The target is an ethanolamine utilization EutQ family protein from Pseudomonadota.

Target sequence: MSSKPFQYKKQAIKDSQPSMNVAGVPAWLGDTFISADADKRICAGFFRLEKGNALNYSYDYEEMKIVVEGTFIISDDTGQKVTATVGDVLYFPSGSNIKFETPDHAIGFFCGQRVPL

Starting nanobody, numbered sequentially along the chain: EVQLVESGGGLVQPGGSLTLSCAASGSISGLNAMAWYRQAPGKKRELVAGIYRDGRLFYMDSVKGRFTISRDNAKNSVYLQMNSLRAEDTAVYYCAAVTKPIPGGGDEYWGQGTLVTVSS

Predicted structure:
């Protein structure tokens, strides 16, 4: 088995991301890299939210996210609420129901165990 | 419920070409992406190429420059044009489709596969 080269995308945070197409919600999300292994899936990329209506999101997969720009206000249906800023890391387990908001804008880098989007 | 039907597999010589087709039917209004995977004997199933609803394409490095994915939205079909085929491309090729309703929760659908054999 030959080794595989690593891959690199310079300044990927600056790439345009497609709209999430949630009516009235200013949210964009796209995958920067997608792993090839269909069983040990990793999809990673950037999520952008702007001031406006909240994004409500139900996870049926595991995801980690780090805030890389701006501020997220994040709450779940257990009553937890945090204000997350650059460098803060979040874990969204499968089965969680999350509300994302921002006072201005926010960008997170995510890594999720899911099919490509 | 989404149904996926692959076609176009067969036996081809090294350096040859094949076009695979995948037709989607059923409750397809929610499809966000369609992709081709392949599984060679004794190997893990691996992603080959895909296309998002918005037209963005992605290819794994092993097929870049040789394979081209395309879509016919009117027929709800995706195609994989495979050129410059090599023995290592021998595999069962599977079509997959993903619905990802926002907020959350998506379904993944798979076809039954079509065999591609590259042999001299």
């Amino acid at each position: 088995m030959s080794s595989k080269p690593f891959q690199y995308k310079k300044q990927a945070i600056k790439d345009s991301q497609p709209s999430m197409n949630v009516a009235g919600v200013p949210a964009w999300l796209g995958d920067t890299f997608i792993s090839a292994d269909a069983d040990k899936r990793i999809c990673a990329g950037f999520f952008r939210l702007e001031k406006g209506n909240a994004l409500n999101y139900s996870y049926d997969y595991e995801e980690m996210k780090i805030v890389v720009e701006g501020t997220f206000i994040i709450s779940d249906d257990t009553g937890q609420k945090v204000t997350a800023t650059v460098g803060d890391v979040l874990y969204f387990p499968s089965g969680s129901n999350i509300k994302f908001e921002t006072p201005d804008h926010a960008i997170g880098f995510f890594c999720g165990q899911r099919v490509p989007l | 419920e989404v149904q996926l039907v692959e076609s176009g597999g067969g036996l081809v010589q090294p350096g040859g070409s094949l076009t695979l087709s995948c037709a989607a039917s059923g409750s397809i209004s929610g499809l966000n992406a369609m992709a081709w995977y392949r599984q060679a004997p004794g190997k893990k199933r691996e992603l080959v190429a895909g296309i998002y609803r918005d037209g963005r394409l992605f290819y794994m490095d092993s097929v870049k420059g040789r394979f081209t994915i395309s879509r016919d939205n009117a027929k709800n079909s995706v195609y994989l044009q495979m050129n410059s085929l090599r023995a290592e491309d021998t595999a069962v090729y599977y079509c997959a489709a993903v619905t990802k309703p926002i907020p959350g929760g998506g379904d993944e659908y798979w076809g039954q596969g079509t065999l591609v054999t590259v042999s001299s």

All structures and binding outcomes here are computational estimates, and none has been measured.

## Design 1

The binder's CDR2 residue Phe58 rests against target Ile34 and Pro116. Compared with the starting template, does p.Phe58Trp improve predicted binding?

No, it declines. No reliable pose emerges, though the larger ring may fit this hydrophobic patch poorly.

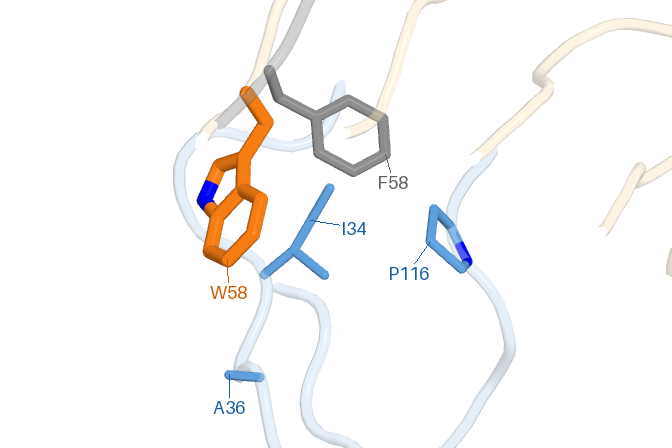
The p.Phe58Trp site, with the old side chain gray, the new one orange, and target Ile34, Ala36 and Pro116 blue. Throughout, dashed lines are the polar contacts of just the one model drawn; the text goes by what most predictions agree on, which may be fewer bonds.

## Design 2

In CDR2, binder Arg56 lies against target Pro18. Would dropping p.Arg56Ile mean missing a better predicted binder?

No, predicted binding weakens, and the pose is uncertain. Isoleucine may lack the reach of arginine.

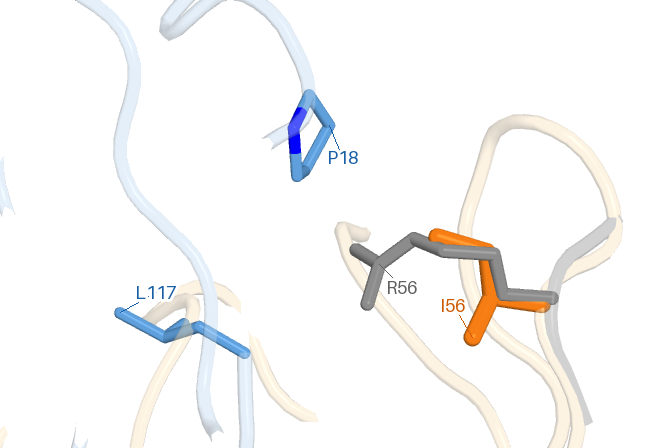
The p.Arg56Ile variant laid onto the template's pose, with target Pro18 and Leu117.

## Design 3

Binder Arg56 meets target Pro18, while CDR3 Gly104 grazes target Tyr57 and Ser58. What happens to predicted affinity with p.Arg56Lys/p.Gly104Leu?

It falls, leaving no dependable pose. Keeping a positive charge at 56 is not enough in this pair, but neither replacement can be blamed alone.

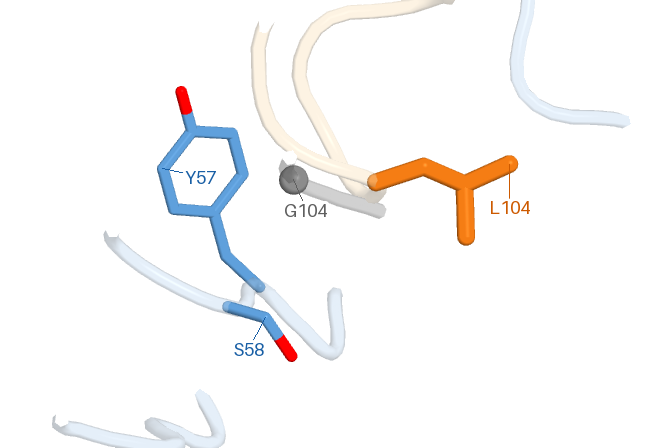
The p.Gly104Leu replacement beside target Tyr57 and Ser58.

## Design 4

The binder's CDR2 Tyr52 leans on target Leu117 and hydrogen-bonds to its backbone. Is p.Tyr52Trp expected to bind better than the template?

No, it is expected to bind worse. Its placement is unresolved, but losing the hydroxyl or adding bulk could be responsible.

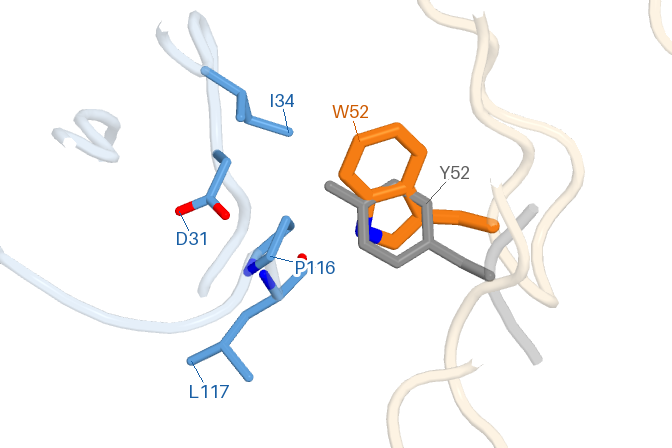
The p.Tyr52Trp replacement with target Asp31, Ile34, Pro116 and Leu117.

## Design 5

Binder Ala33, in CDR1, has no consistent target contact. Would discarding p.Ala33Arg sacrifice a predicted gain?

No, modelled binding declines. There is no trustworthy pose, though a long, charged side chain may be hard to accommodate here.

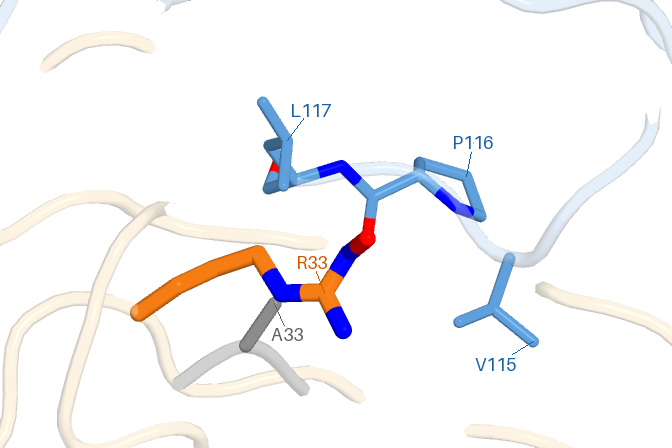
The p.Ala33Arg replacement with target Val115, Pro116 and Leu117.

## Design 6

In CDR3, binder Pro103 brushes target Ser58. How does computed affinity respond to p.Pro103Trp?

It holds steady, so the template stays. Tryptophan reaches target Val22, but that hydrophobic contact apparently brings no net benefit.

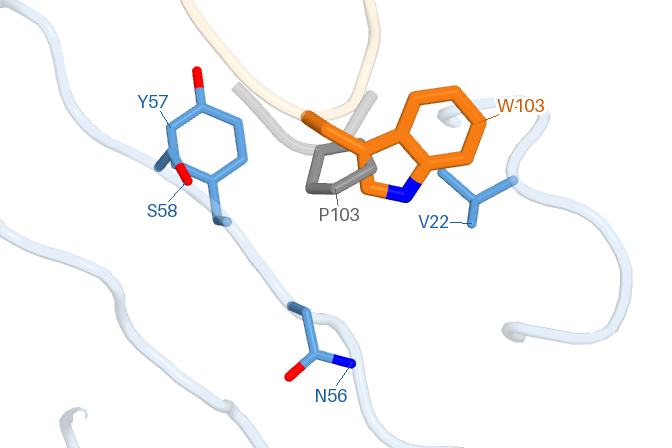
The p.Pro103Trp replacement with target Val22, Asn56, Tyr57 and Ser58.

## Design 7

The template's Arg56 contacts target Pro18. Does p.Arg56Val improve predicted binding?

No, it declines, again without a reliable pose. As with isoleucine, a short, branched side chain seems a poor substitute for arginine.

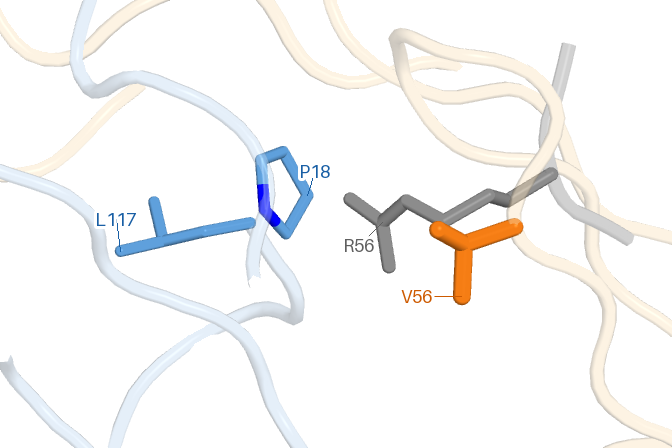
The p.Arg56Val replacement with target Pro18 and Leu117.

## Design 8

In the binder's CDR3, Lys100 has no stable target partner and Pro103 skims target Ser58. Would omitting p.Lys100Arg/p.Pro103Ile overlook a better predicted binder?

No, it is predicted to bind about the same and is not carried forward. Arg100 hydrogen-bonds to the backbone of target Ser19 and Met20, and Ile103 settles against target Ser58. These added contacts do not translate into a gain.

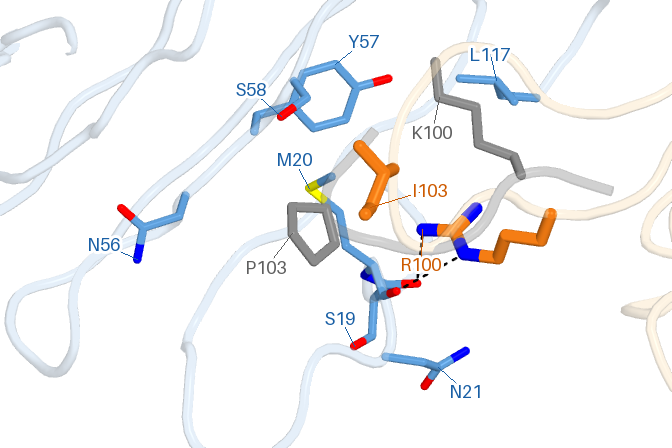
The p.Lys100Arg/p.Pro103Ile pair with target Ser19, Met20, Asn21 and Ser58 among the residues drawn.

## Design 9

Binder Ala33 lacks a steady target contact, and Pro103 only grazes target Ser58. What does p.Ala33Val/p.Pro103Gly do to predicted affinity?

It rises, and this design becomes the template. Val33 lightly touches target Pro116 and Leu117, while Gly103 brushes target Tyr57 and Ser58. Extra hydrophobic surface or a more flexible CDR3 could help, but their effects cannot be separated.

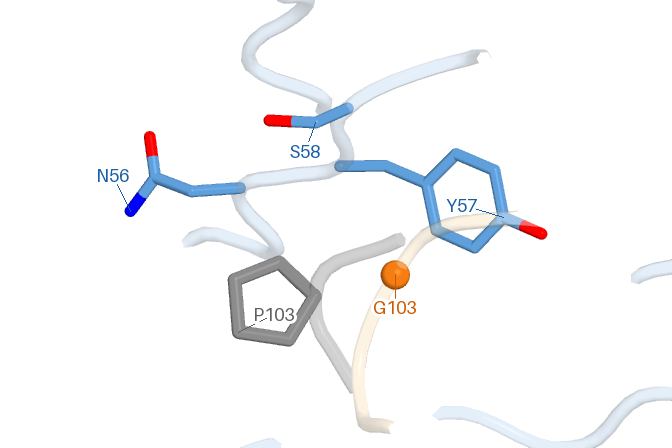
The p.Pro103Gly replacement with target Asn56, Tyr57 and Ser58.

## Design 10

Binder Phe58 spans target Ile34 and Pro116, and CDR3 Ile102 just reaches target Val22. Is p.Phe58Leu/p.Ile102Met predicted to outperform the new template?

No, modelled binding declines. Met102 sits against target Val22, but Leu58 keeps only target Ile34. Binder Leu47 and Met60 also lose contact with target Ile34 and Ala36, respectively. Reduced packing around 58 is a plausible cause, although neither replacement is tested alone.

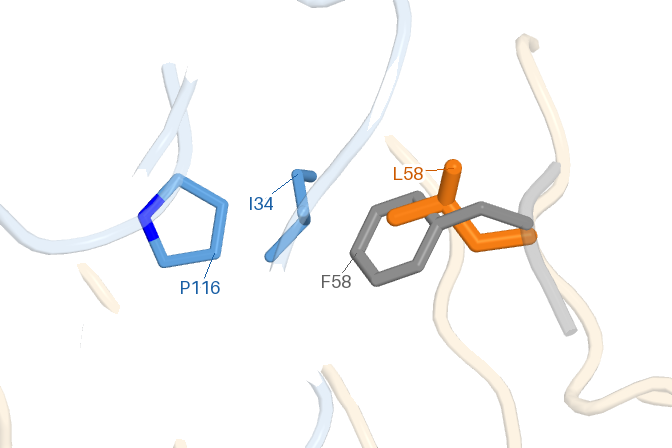
The p.Phe58Leu replacement with target Ile34 and Pro116.

## Design 11

The binder's CDR3 Val98 rests on target Val115. Would leaving out p.Val98Thr forfeit a predicted improvement?

Yes, it is predicted to bind better and joins the template. Threonine keeps the contact, and binder Pro101 now meets target Leu117, although binder Glu46 loses a salt bridge to target Lys4. A similarly shaped but more polar side chain may subtly reposition the loop.

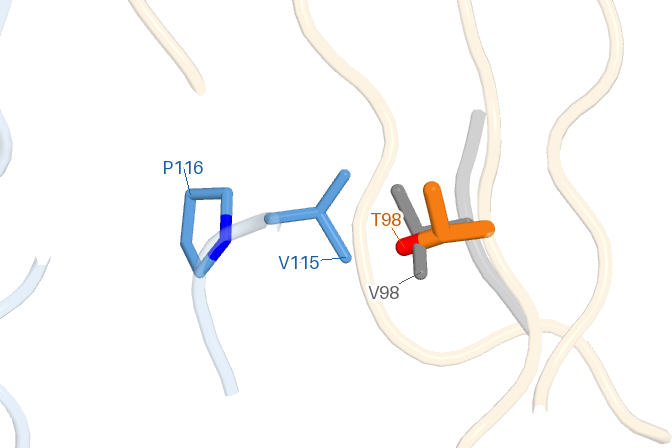
The p.Val98Thr replacement with target Val115 and Pro116.

## Design 12

In this template, Lys100 skims target Ser19, Met20 and Asn21. Where does modelled affinity go with p.Lys100His?

It stays about level, and the template keeps lysine. Histidine only brushes target Leu117, apparently trading one marginal contact for another.

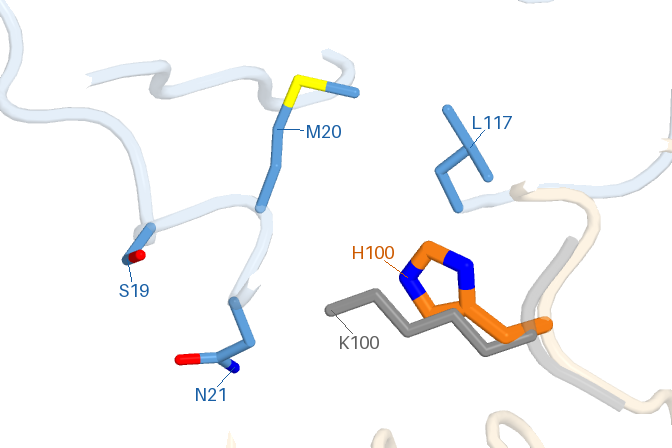
The p.Lys100His replacement with target Ser19, Met20, Asn21 and Leu117.

## Design 13

Binder Glu108, in CDR3, forms a salt bridge with target Arg41. Does p.Glu108Asp strengthen predicted binding over the template?

No, it weakens sharply. Asp108 loses the bridge and merely grazes target Val115, suggesting that the shorter acid cannot reach its partner. Elsewhere, binder Lys100 pairs with target Asp60, and binder Pro101 leaves target Leu117.

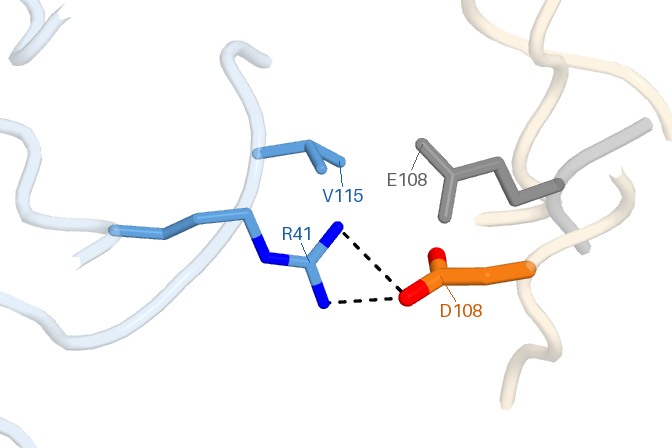
The p.Glu108Asp replacement with target Arg41 and Val115.

## Design 14

The binder's CDR3 Pro101 lies against target Leu117. Would passing over p.Pro101Lys mean missing a stronger predicted binder?

Yes, predicted binding is far better, making this the template. Lys101 forms a salt bridge with target Asp60, the likely source of the gain. Binder Asn32 also hydrogen-bonds to the backbone of target Leu117, and binder Val33 nestles against target Pro116 and Leu117. In exchange, binder Tyr52 loses its hydrogen bond, and binder Glu46 and Asp61 leave target Ala36 and Gln7, respectively.

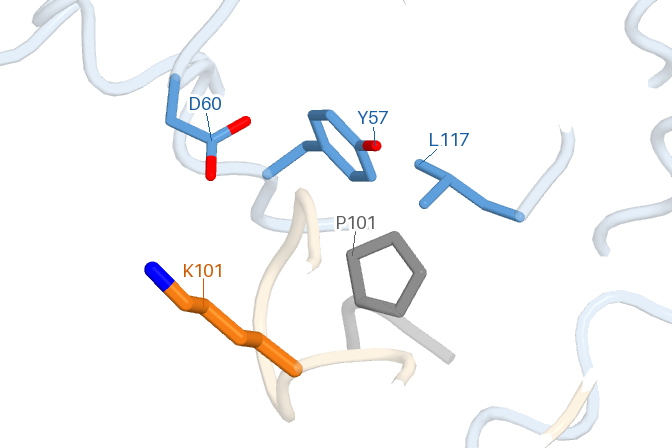
The p.Pro101Lys replacement with target Tyr57, Asp60 and Leu117.

## Design 15

Binder Gly104 lightly touches the target strand at Tyr57 and Ser58. What happens to computed affinity with p.Gly104Asp?

It falls steeply. Asp104 grazes target Asp60, so like charges may repel, and losing glycine may constrain the loop. Binder Asn32 and Val33 lose their hold on the target, and new contacts, including a salt bridge from binder Lys100 to target Asp60, do not compensate.

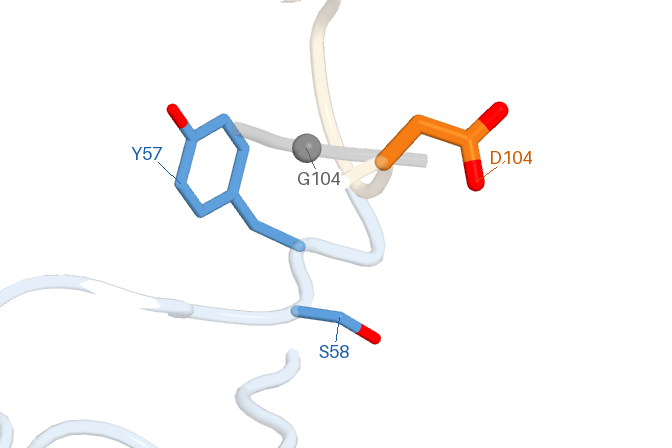
The p.Gly104Asp replacement with target Tyr57 and Ser58.

## Design 16

The template's Lys101 pairs with target Asp60. Is p.Lys101Tyr expected to improve binding?

No, a large decline is predicted. Tyrosine finds no steady partner, and the binder loses its Asn32 and Val33 contacts while regaining the earlier ones at Glu46, Tyr52 and Asp61. This reversal supports a role for positive charge at 101.

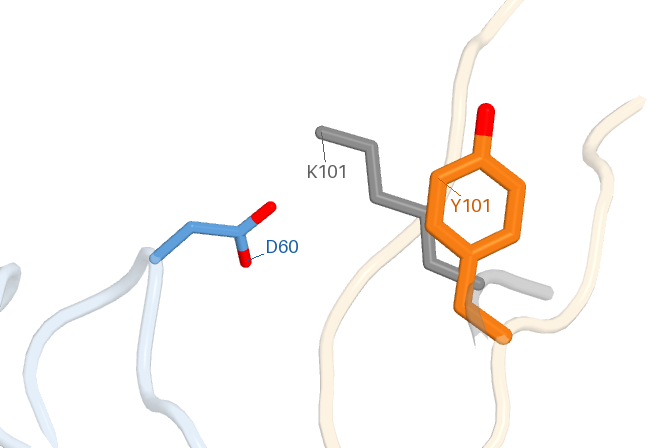
The p.Lys101Tyr replacement with target Asp60.

## Design 17

Binder Gly103 now shares a backbone-to-backbone hydrogen bond with target Ser58. Would setting aside p.Gly103Arg cost a predicted gain?

No, computed binding declines. Arg103 loses the bond and only skims that serine. Glycine may favor the backbone shape that this template needs to meet the target strand.

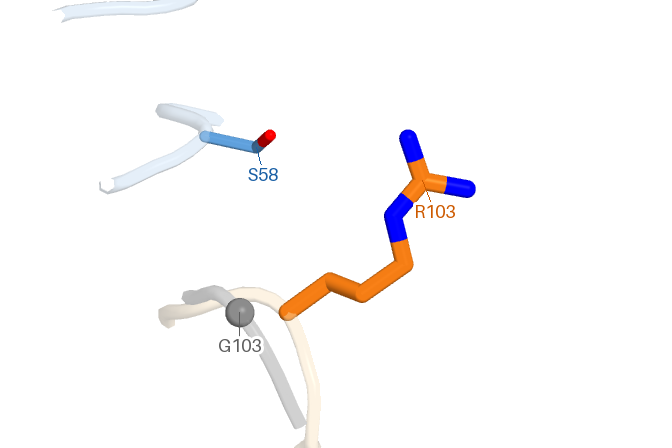
The p.Gly103Arg replacement with target Ser58.

## Design 18

In CDR1, binder Asn32 hydrogen-bonds to the backbone of target Leu117. How does p.Asn32His affect predicted affinity?

It falls. Histidine rests on that leucine without the bond, and binder Val33 and Thr98 lose their packing against it, with Val33 also leaving target Pro116. The ring may crowd this corner, outweighing contacts gained by binder Tyr52, Asp61 and Gly104.

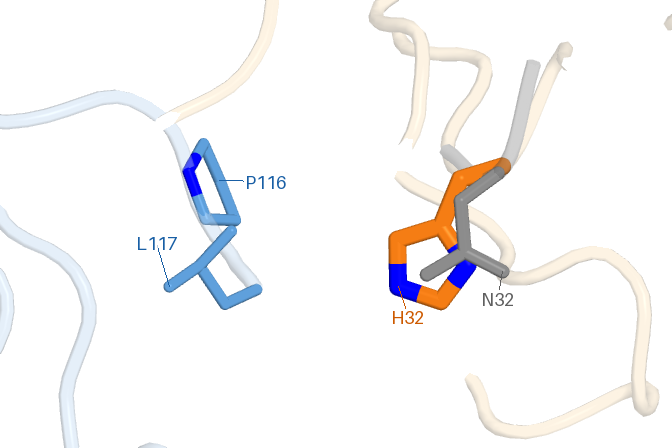
The p.Asn32His replacement with target Pro116 and Leu117.

## What the predictions favor

The best overall is design 14, carrying p.Ala33Val/p.Val98Thr/p.Pro101Lys/p.Pro103Gly. It is predicted to bind far better than the start, with a confidently modelled interface.

Final sequence: EVQLVESGGGLVQPGGSLTLSCAASGSISGLNVMAWYRQAPGKKRELVAGIYRDGRLFYMDSVKGRFTISRDNAKNSVYLQMNSLRAEDTAVYYCAATTKKIGGGGDEYWGQGTLVTVSS

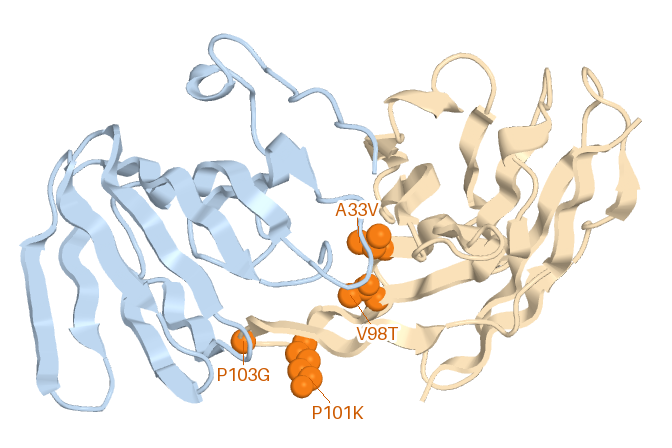
The whole final complex, with the target pale blue, the binder pale orange, and side chains that differ from the start as orange spheres.

The predictions favor charged CDR3 side chains with enough reach: Lys101 for target Asp60 and Glu108 for target Arg41. Between them, binder Gly103, Gly105 and Gly106 use their backbones to hydrogen-bond with target Ser58, Tyr57 and Asp60, respectively.

Around the target's terminal Val115, Pro116 and Leu117, they favor the modestly sized binder residues Asn32, Val33 and Thr98. In CDR2, they favor aromatic Phe58 across target Ile34 and Pro116, long Arg56 against target Pro18, and tyrosine over tryptophan at 52. Framework Tyr37, Arg45 and Leu47 hold the target stretch from Ile34 to Arg41, and binder Glu46 pairs with target Lys4, though no design varies these positions.

The modelled outcomes argue against shortening binder Glu108, removing the charge at 101, placing an acid at 104, or putting arginine at 33 or 103. They also disfavor short, branched side chains at 56, histidine at 32, and tryptophan at 52 or 58.